Substitutions in a minibinder against a Bacillota sigma-70 factor

The target is DNA-directed RNA polymerase sigma-70 factor from Bacillota, possibly just one domain: MKLPEDKFIAEFDQIKGSLYRIAFVYLNNEAASLDAVDEAVYLAYKNLKKLRQPEYFKTWITRILINVCKKELRRTKRLELYDDIAEQLCEDYDSLPLKDAIASLPQELQDIINLRFFNDYTLAETAQILKIPQGTVATRQRKALSLLRLELEAE

Starting binder: MRRRREGDTEEEVEEVEREMREVVRELEEALEEARRRGVRLSFEDQMLYEWFFRFLKNRPSELDLEDEKELIQIARKLIRYLRRRIRR

Predicted starting complex, target first:
């Protein structure tokens, strides 16, 4: 019933792109996202014996990754408070509003946007990853899209 | 690709699907034009817009009609922002 080491590597290789996308939507930083994926892989491997059913590997490791990302967000938020650095992006880049609009949503709605719209998880998979009822996923999805539309209207 | 839901008319479903195909095409065109005109998106914006576009193009058939309507409006806002940057 346990996933062998060589099978673990194969399963991870199939989903590492999705894990990176998840981390990137949370962290908006390539280096931090790669670090988060590396940490999640390490934690998953270390705890591999706790995975009783290998068919849940994808949702299981995704939940580990989300926890890693949320820990990093809390750390980063504390650092911003101490520095009081407004992000005065005077920028070589044209800034478009999607990143900021997603970031403005309550965290539980950001979770839905990330999994449902950037990573193609089904309602059932999303519910399993977030440990919430599937009906709650559907309700939060409706609210997230409405608020996202409104945030984009602000400009 | 749409599942009929309680309360949805066949005409409403067909119209929403037509609008979705239209915004998917328009978003693709706007992204291509932005690239051609040298609109420099941050790496973060570029990845998010590309992934959102791919979601719309490959959207699941179980998507609720009202959620699809919201996605169409979101896409229209993104297209408008891109087109403003393309023009000047």
């Amino acid at each position: 019933m346990k996933l062998p080491e060589d099978k673990f590597i194969a399963e991870f290789d199939q989903i590492k792109g999705s894990l990176y996308r998840i981390a990137f939507v949370y962290l908006n930083n390539e280096a931090a996202s790669l670090d988060a994926v590396d940490e999640a892989v390490y934690l998953a491997y270390k705890n591999l014996k706790k995975l009783r059913q290998p068919e849940y590997f994808k949702t299981w490791i995704t939940r580990i990754l989300i926890n890693v990302c949320k820990k990093e967000l809390r750390r980063t938020k504390r650092l911003e408070l101490y520095d009081d650095i407004a992000e005065q992006l005077c920028e070589d880049y044209d800034s478009l509003p999607l990143k900021d609009a997603i970031a403005s949503l309550p965290q539980e709605l950001q979770d839905i946007i990330n999994l449902r719209f950037f990573n193609d998880y089904t309602l059932a998979e999303t519910a399993q990853i977030l440990k919430i009822p599937q009906g709650t996923v559907a309700t939060r999805q409706r609210k997230a899209l409405s608020l996202l539309r409104l945030e984009l209207e602000a400009e | 690709m749409r599942r009929r839901r309680e309360g949805d008319t066949e005409e409403e479903v067909e119209e929403v699907e037509r609008e979705m195909r239209e915004v998917v095409r328009e978003l693709e065109e706007a992204l291509e034009e932005a690239r051609r005109r040298g609109v420099r998106l941050s790496f973060e914006d570029q990845m998010l817009y590309e992934w959102f576009f791919r979601f719309l193009k490959n959207r699941p058939s179980e998507l609720d009609l009202e959620d699809e309507k919201e996605l169409i409006q979101i896409a229209r806002k993104l297209i408008r922002y891109l087109r403003r940057r393309i023009r000047r």

All structures and binding effects here are computed, and none are measured.

The first mutant combines p.Met47Ile and p.Phe55Leu in binder helix 2 with p.Glu70Lys in helix 3. Computed binding goes down sharply, and no reliable pose emerges. In the starting template, Met47 touches target Phe24, Phe55 touches target Phe117, and Glu70 forms a salt bridge with target Arg149. A lysine facing that arginine could be repulsive, though its effect is not isolated.

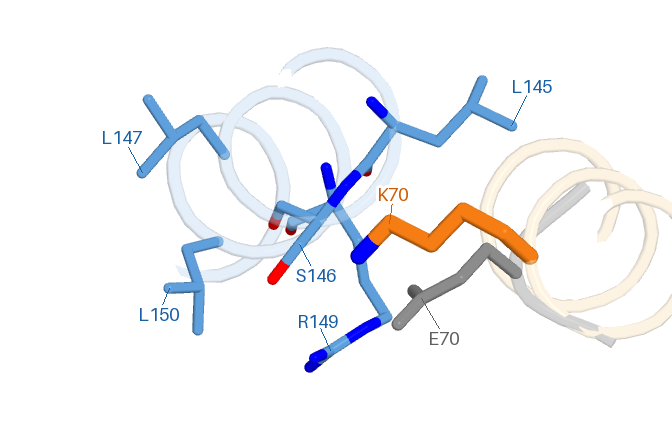
Position 70 with p.Glu70Lys, overlaid on the template's pose near target Leu145, Ser146 and Arg149, with the old side chain gray, the new one orange and target residues blue. These views use one predicted model apiece and draw its polar contacts as dashes; the description keeps to bonds found in a majority of the models.

The loop substitution p.Leu41Ile comes out ahead in the prediction and becomes part of the template. Both side chains rest against target Leu96, so the contacts do not explain the gain, though the branched isoleucine may fit better.

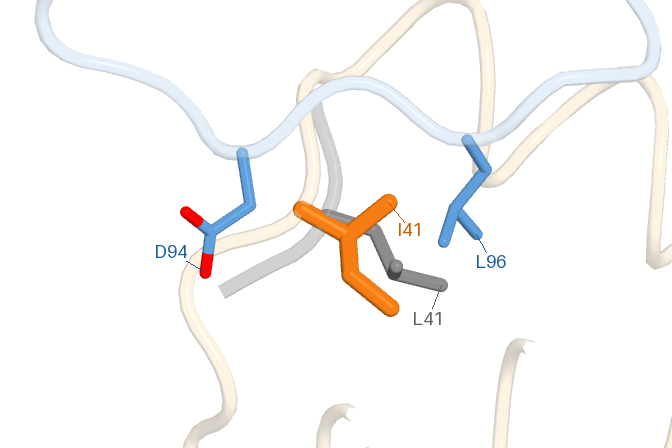
The p.Leu41Ile site beside target Asp94 and Leu96.

In helix 3, p.Tyr81Phe leaves computed binding about level and is not kept. Removing the hydroxyl costs hydrogen bonds to the target backbone at Leu152 and Glu155, but the ring lies against both residues and Pro97. Ring packing seems sufficient here.

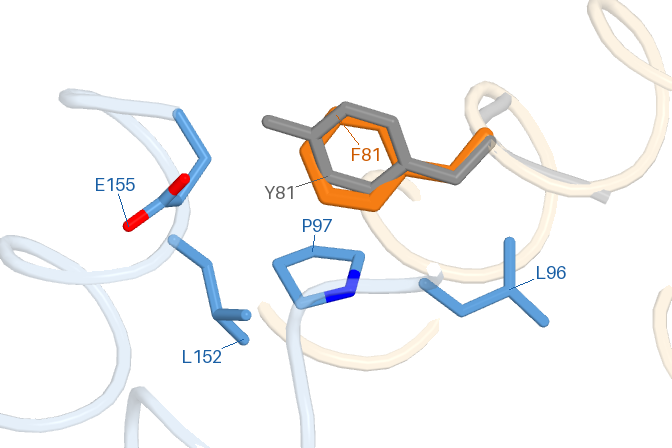
The p.Tyr81Phe site with target Pro97, Leu152 and Glu155.

Together, p.Arg40Lys and p.Asp64Asn in loops and p.Glu44Val in helix 2 make little predicted difference, so the template stays. Lys40 touches target Asp92 but lacks the arginine's hydrogen bonds to Asp92 and Asp94, and Asn64 gives up a salt bridge to target Arg142. Val44 keeps target Phe24 and Asn28 and adds Lys99. Either the lost polar contacts matter little or the changes offset each other.

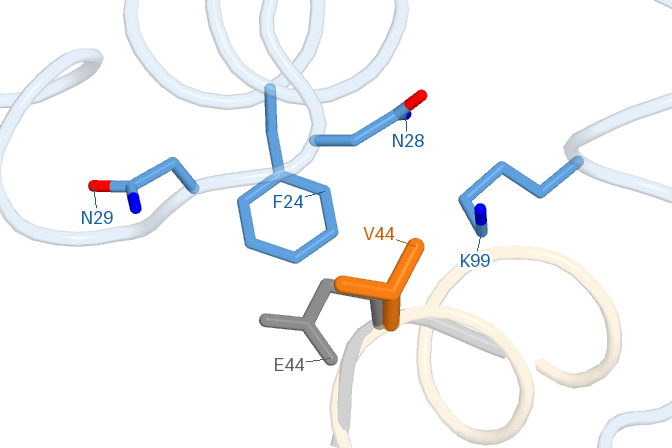
The p.Glu44Val site near target Phe24, Asn28 and Lys99.

With p.Asp67Glu in helix 3, computed binding hardly moves, and Asp67 stays. The longer acid still hydrogen-bonds to target Gln141 and touches Arg142 and Leu145, but loses the Arg142 salt bridge. Binder Arg40 gains one with target Asp92, which may compensate.

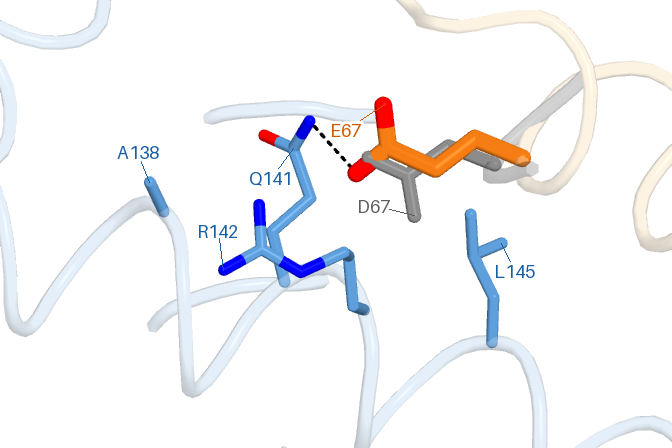
The p.Asp67Glu site among target Gln141, Arg142 and Leu145.

A mutant carrying p.Glu44Leu, the loop substitution p.Pro60Ser and p.Leu78Ile in helix 3 scores below the template in the prediction and is dropped. Leu44 makes the same contacts as Val44, and neither residue at 60 holds a steady contact. Leu78 lies against target Leu98 and Leu152, whereas Ile78 only grazes Leu98. Binder Trp51 also loses target Tyr20 and Phe24, so poorer hydrophobic packing is a plausible cause.

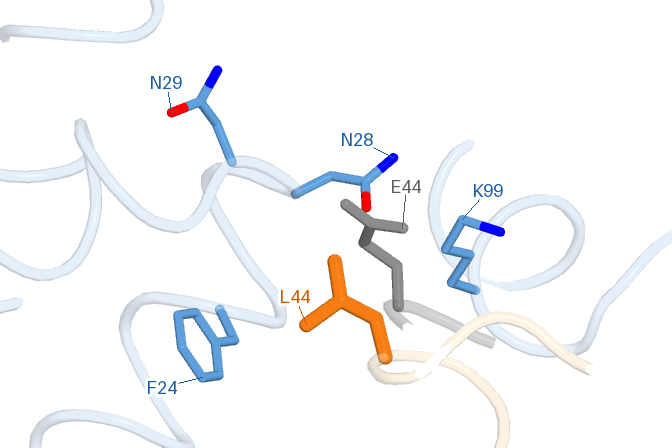
The p.Glu44Leu site beside target Phe24, Asn28 and Lys99.

Within helix 2, p.Leu48Tyr, p.Tyr49Val and p.Arg54Trp are together expected to hurt badly, and none is kept. Tyr48 trades target Val25 for Ile102, the smaller Val49 keeps target Leu96 but loses Leu98, and Trp54 reaches target Asp120 where arginine had no steady partner. Binder Phe43, Glu44 and Trp51 also lose contacts, suggesting that the altered side-chain sizes unsettle the helix's fit.

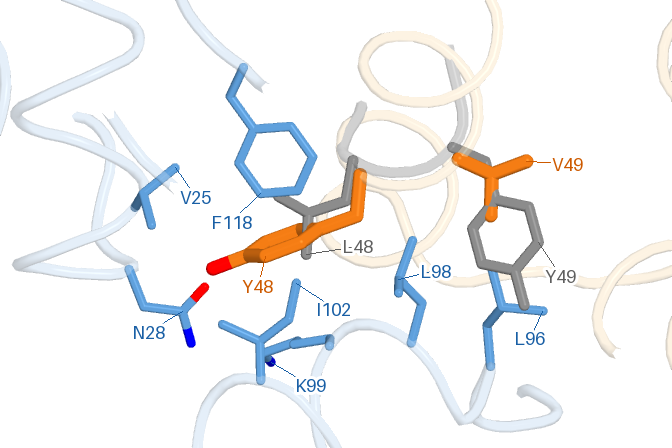
The p.Leu48Tyr and p.Tyr49Val sites with target Val25, Leu96, Leu98, Ile102 and Phe118.

Combining p.Phe43Asn and p.Trp51Glu in helix 2 with p.Ile74Trp in helix 3 sends computed binding far down, leaving the template unchanged. The pose shifts, and Asn43 loses the phenylalanine's contacts with target Phe24 and Glu30. Glu51 forms a salt bridge with target Arg21 but gives up Tyr20 and Phe24, while the bulky Trp74 gains target Leu98 and loses Arg149. The new charge pair apparently cannot offset the combined disruption.

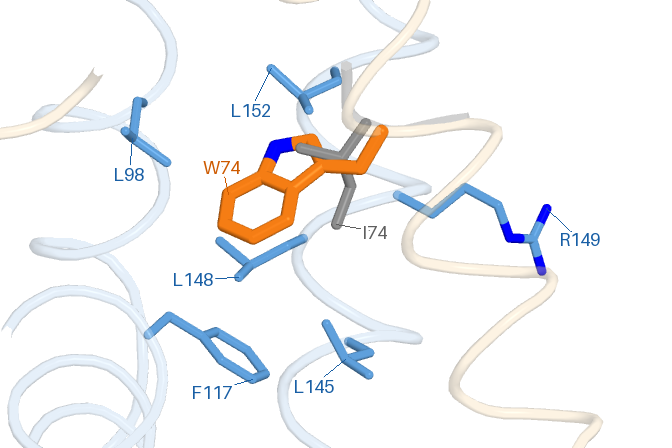
The p.Ile74Trp site among target Leu98, Leu145, Leu148, Arg149 and Leu152.

The mutant with p.Leu48Ala, p.Phe55His and the loop substitution p.Leu63Ile comes out behind in the prediction and is set aside. His55 adds a hydrogen bond to target Asp120, and Ile63 settles against target Phe117, which leucine only brushed. Ala48, like Tyr48, loses target Val25, hinting that leucine's shape suits this hydrophobic spot, although neither replacement is tested alone.

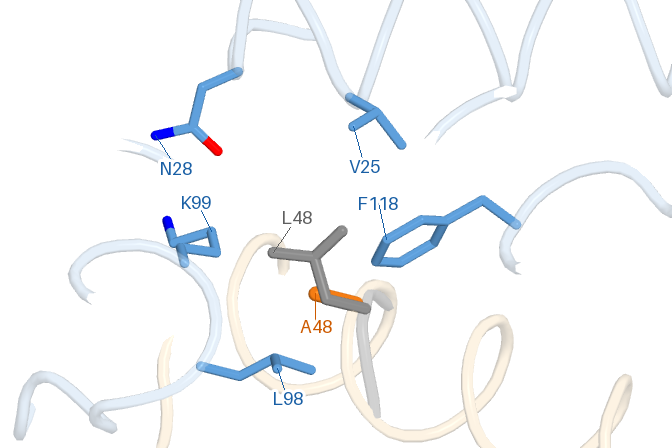
The p.Leu48Ala site near target Val25, Lys99 and Phe118.

On its own, p.Phe55Ile has no clear effect on computed binding, so the template keeps Phe55. Isoleucine retains target Phe117 and adds Phe118, and binder residues 60 to 62 pick up contacts, while binder Asp67 loses packing against target Arg142. An aromatic ring appears unnecessary at 55.

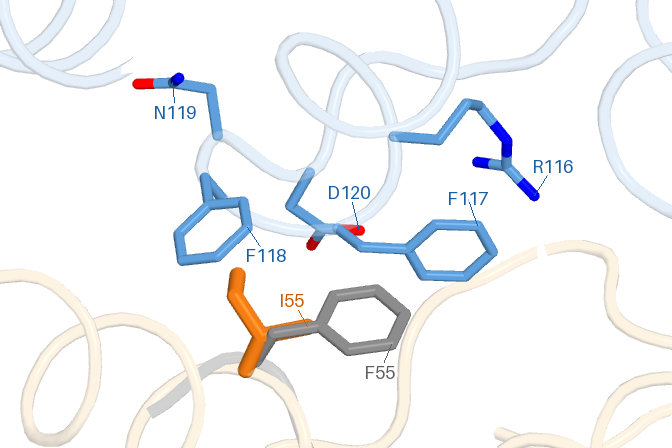
The p.Phe55Ile site beside target Phe117 and Phe118.

When p.Met47Lys joins p.Phe55Ile and p.Tyr81Phe, computed binding goes up, and all three enter the template. Lys47 touches target Phe24 as methionine does, presumably through its hydrocarbon stem. Ile55 reaches target Phe117, Phe118 and Asp120, Phe81 keeps its ring contacts, and binder Tyr49 gains a hydrogen bond to the backbone of target Pro97. The substitutions at 55 and 81 are each neutral alone, so the gain could come from Lys47 or from the combination.

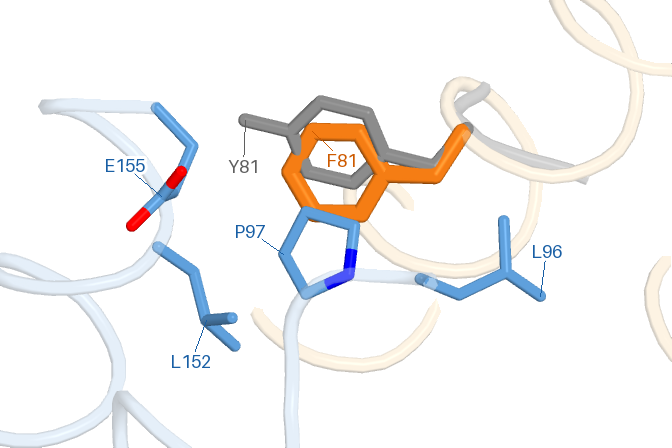
The p.Tyr81Phe site with target Leu96, Pro97, Leu152 and Glu155.

A mutant with p.Ile41Ser, p.Leu63Phe and p.Ile74Lys scores far below this template in the prediction and is discarded. It cannot be placed reliably, so only the old contacts offer clues: Ile41 with target Leu96, Leu63 with target Phe117, and Ile74 with target Leu145, Leu148, Arg149 and Leu152. Serine removes hydrophobic surface, while lysine would bring positive charge among leucines and beside an arginine. Both could contribute, as could the larger ring at 63.

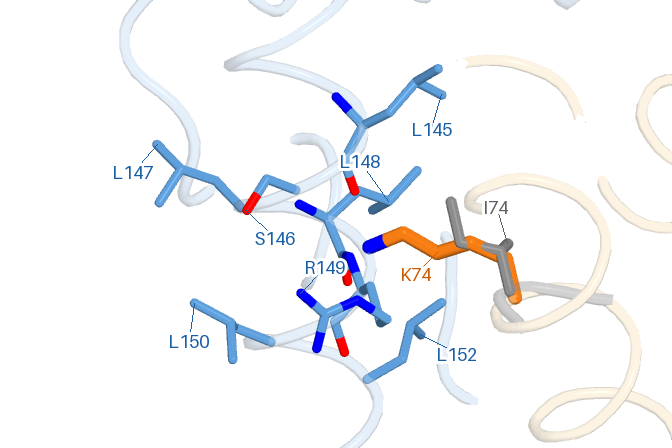
Position 74 with p.Ile74Lys, overlaid on the template's pose near target Leu145, Leu148, Arg149 and Leu152.

The loop substitution p.Arg3Lys, together with p.Phe43His and p.Ile74Leu, is expected to hurt considerably, and the template stands. Lys3 loses only marginal contacts with target Leu123 and Ala138. His43 hydrogen-bonds to target Glu30 but leaves Phe24, and Leu74 keeps target Leu148 and Leu152 while losing Leu145 and Arg149. Lost packing at either site may outweigh the new polar contacts, including a salt bridge from binder Lys47 to target Glu30.

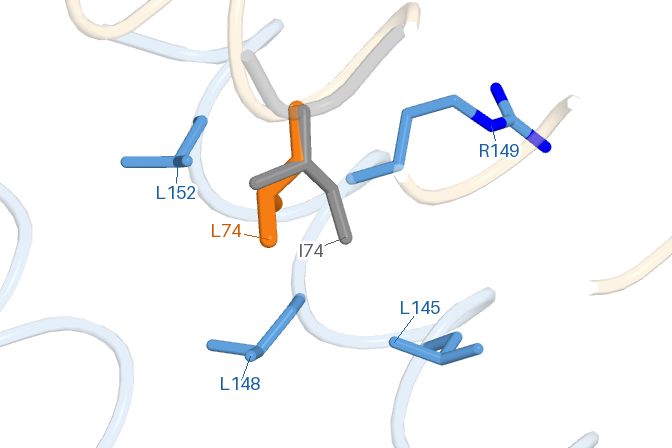
The p.Ile74Leu site among target Leu145, Leu148, Arg149 and Leu152.

With the loop substitution p.Glu62Tyr alone, computed binding goes down steeply, so Glu62 stays. Glutamate touches target Leu123 and hydrogen-bonds to its backbone, while its own backbone bonds to target Arg116. Tyrosine contacts Arg116 but abandons Leu123. Binder Pro60 also loses target Phe117, and Ile55 loses target Asp120, suggesting that the glutamate anchors this whole stretch.

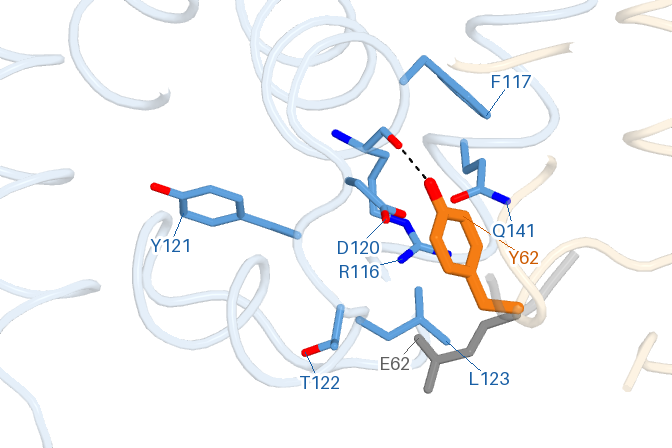
The p.Glu62Tyr site near target Arg116, Phe117, Asp120 and Leu123.

In helix 2, p.Glu44Ser is about even with the template in the prediction and is not adopted. Serine still touches target Phe24 and hydrogen-bonds to the backbone of target Asn28, so this position does not seem to need a negative charge.

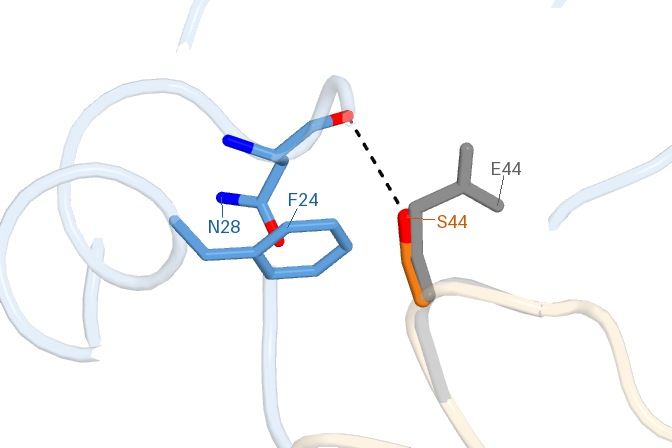
The p.Glu44Ser site beside target Phe24 and Asn28.

The best design overall carries p.Leu41Ile, p.Met47Lys, p.Phe55Ile and p.Tyr81Phe. It comes out far ahead of the start in the prediction, with a confidently modelled interface.

Final binder: MRRRREGDTEEEVEEVEREMREVVRELEEALEEARRRGVRISFEDQKLYEWFFRILKNRPSELDLEDEKELIQIARKLIRFLRRRIRR

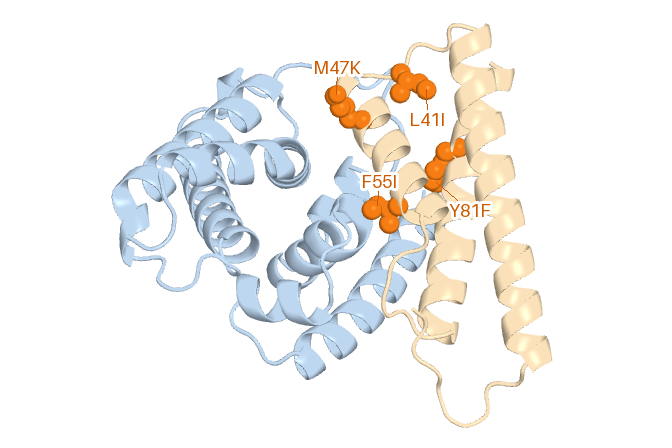
The final complex, with the target pale blue, the binder pale orange and side chains that differ from the start as orange spheres.

Against this target, the predictions favor closely fitted hydrophobic side chains. On binder helix 2, that means aromatic Phe43 and Trp51 at target Phe24, Leu48 at Val25 and Phe118, and Tyr49 at Leu96 and Leu98. On helix 3, Ile74 and Leu78 cover the target's leucines, and Glu70 complements its Arg149. These preferences are inferred from combined substitutions. The single substitutions support isoleucine at 41 against target Leu96 and glutamate over tyrosine at 62 against target Leu123.

There is more freedom at binder 44 (Glu or Ser), 55 (Phe or Ile), 67 (Asp or Glu) and 81 (Tyr or Phe), and the best combination has lysine at 47. The predictions argue against placing positive charge near target Arg149, reshaping the side chains at 48, 74 and 78, and trading aromatic packing for a new hydrogen bond or salt bridge.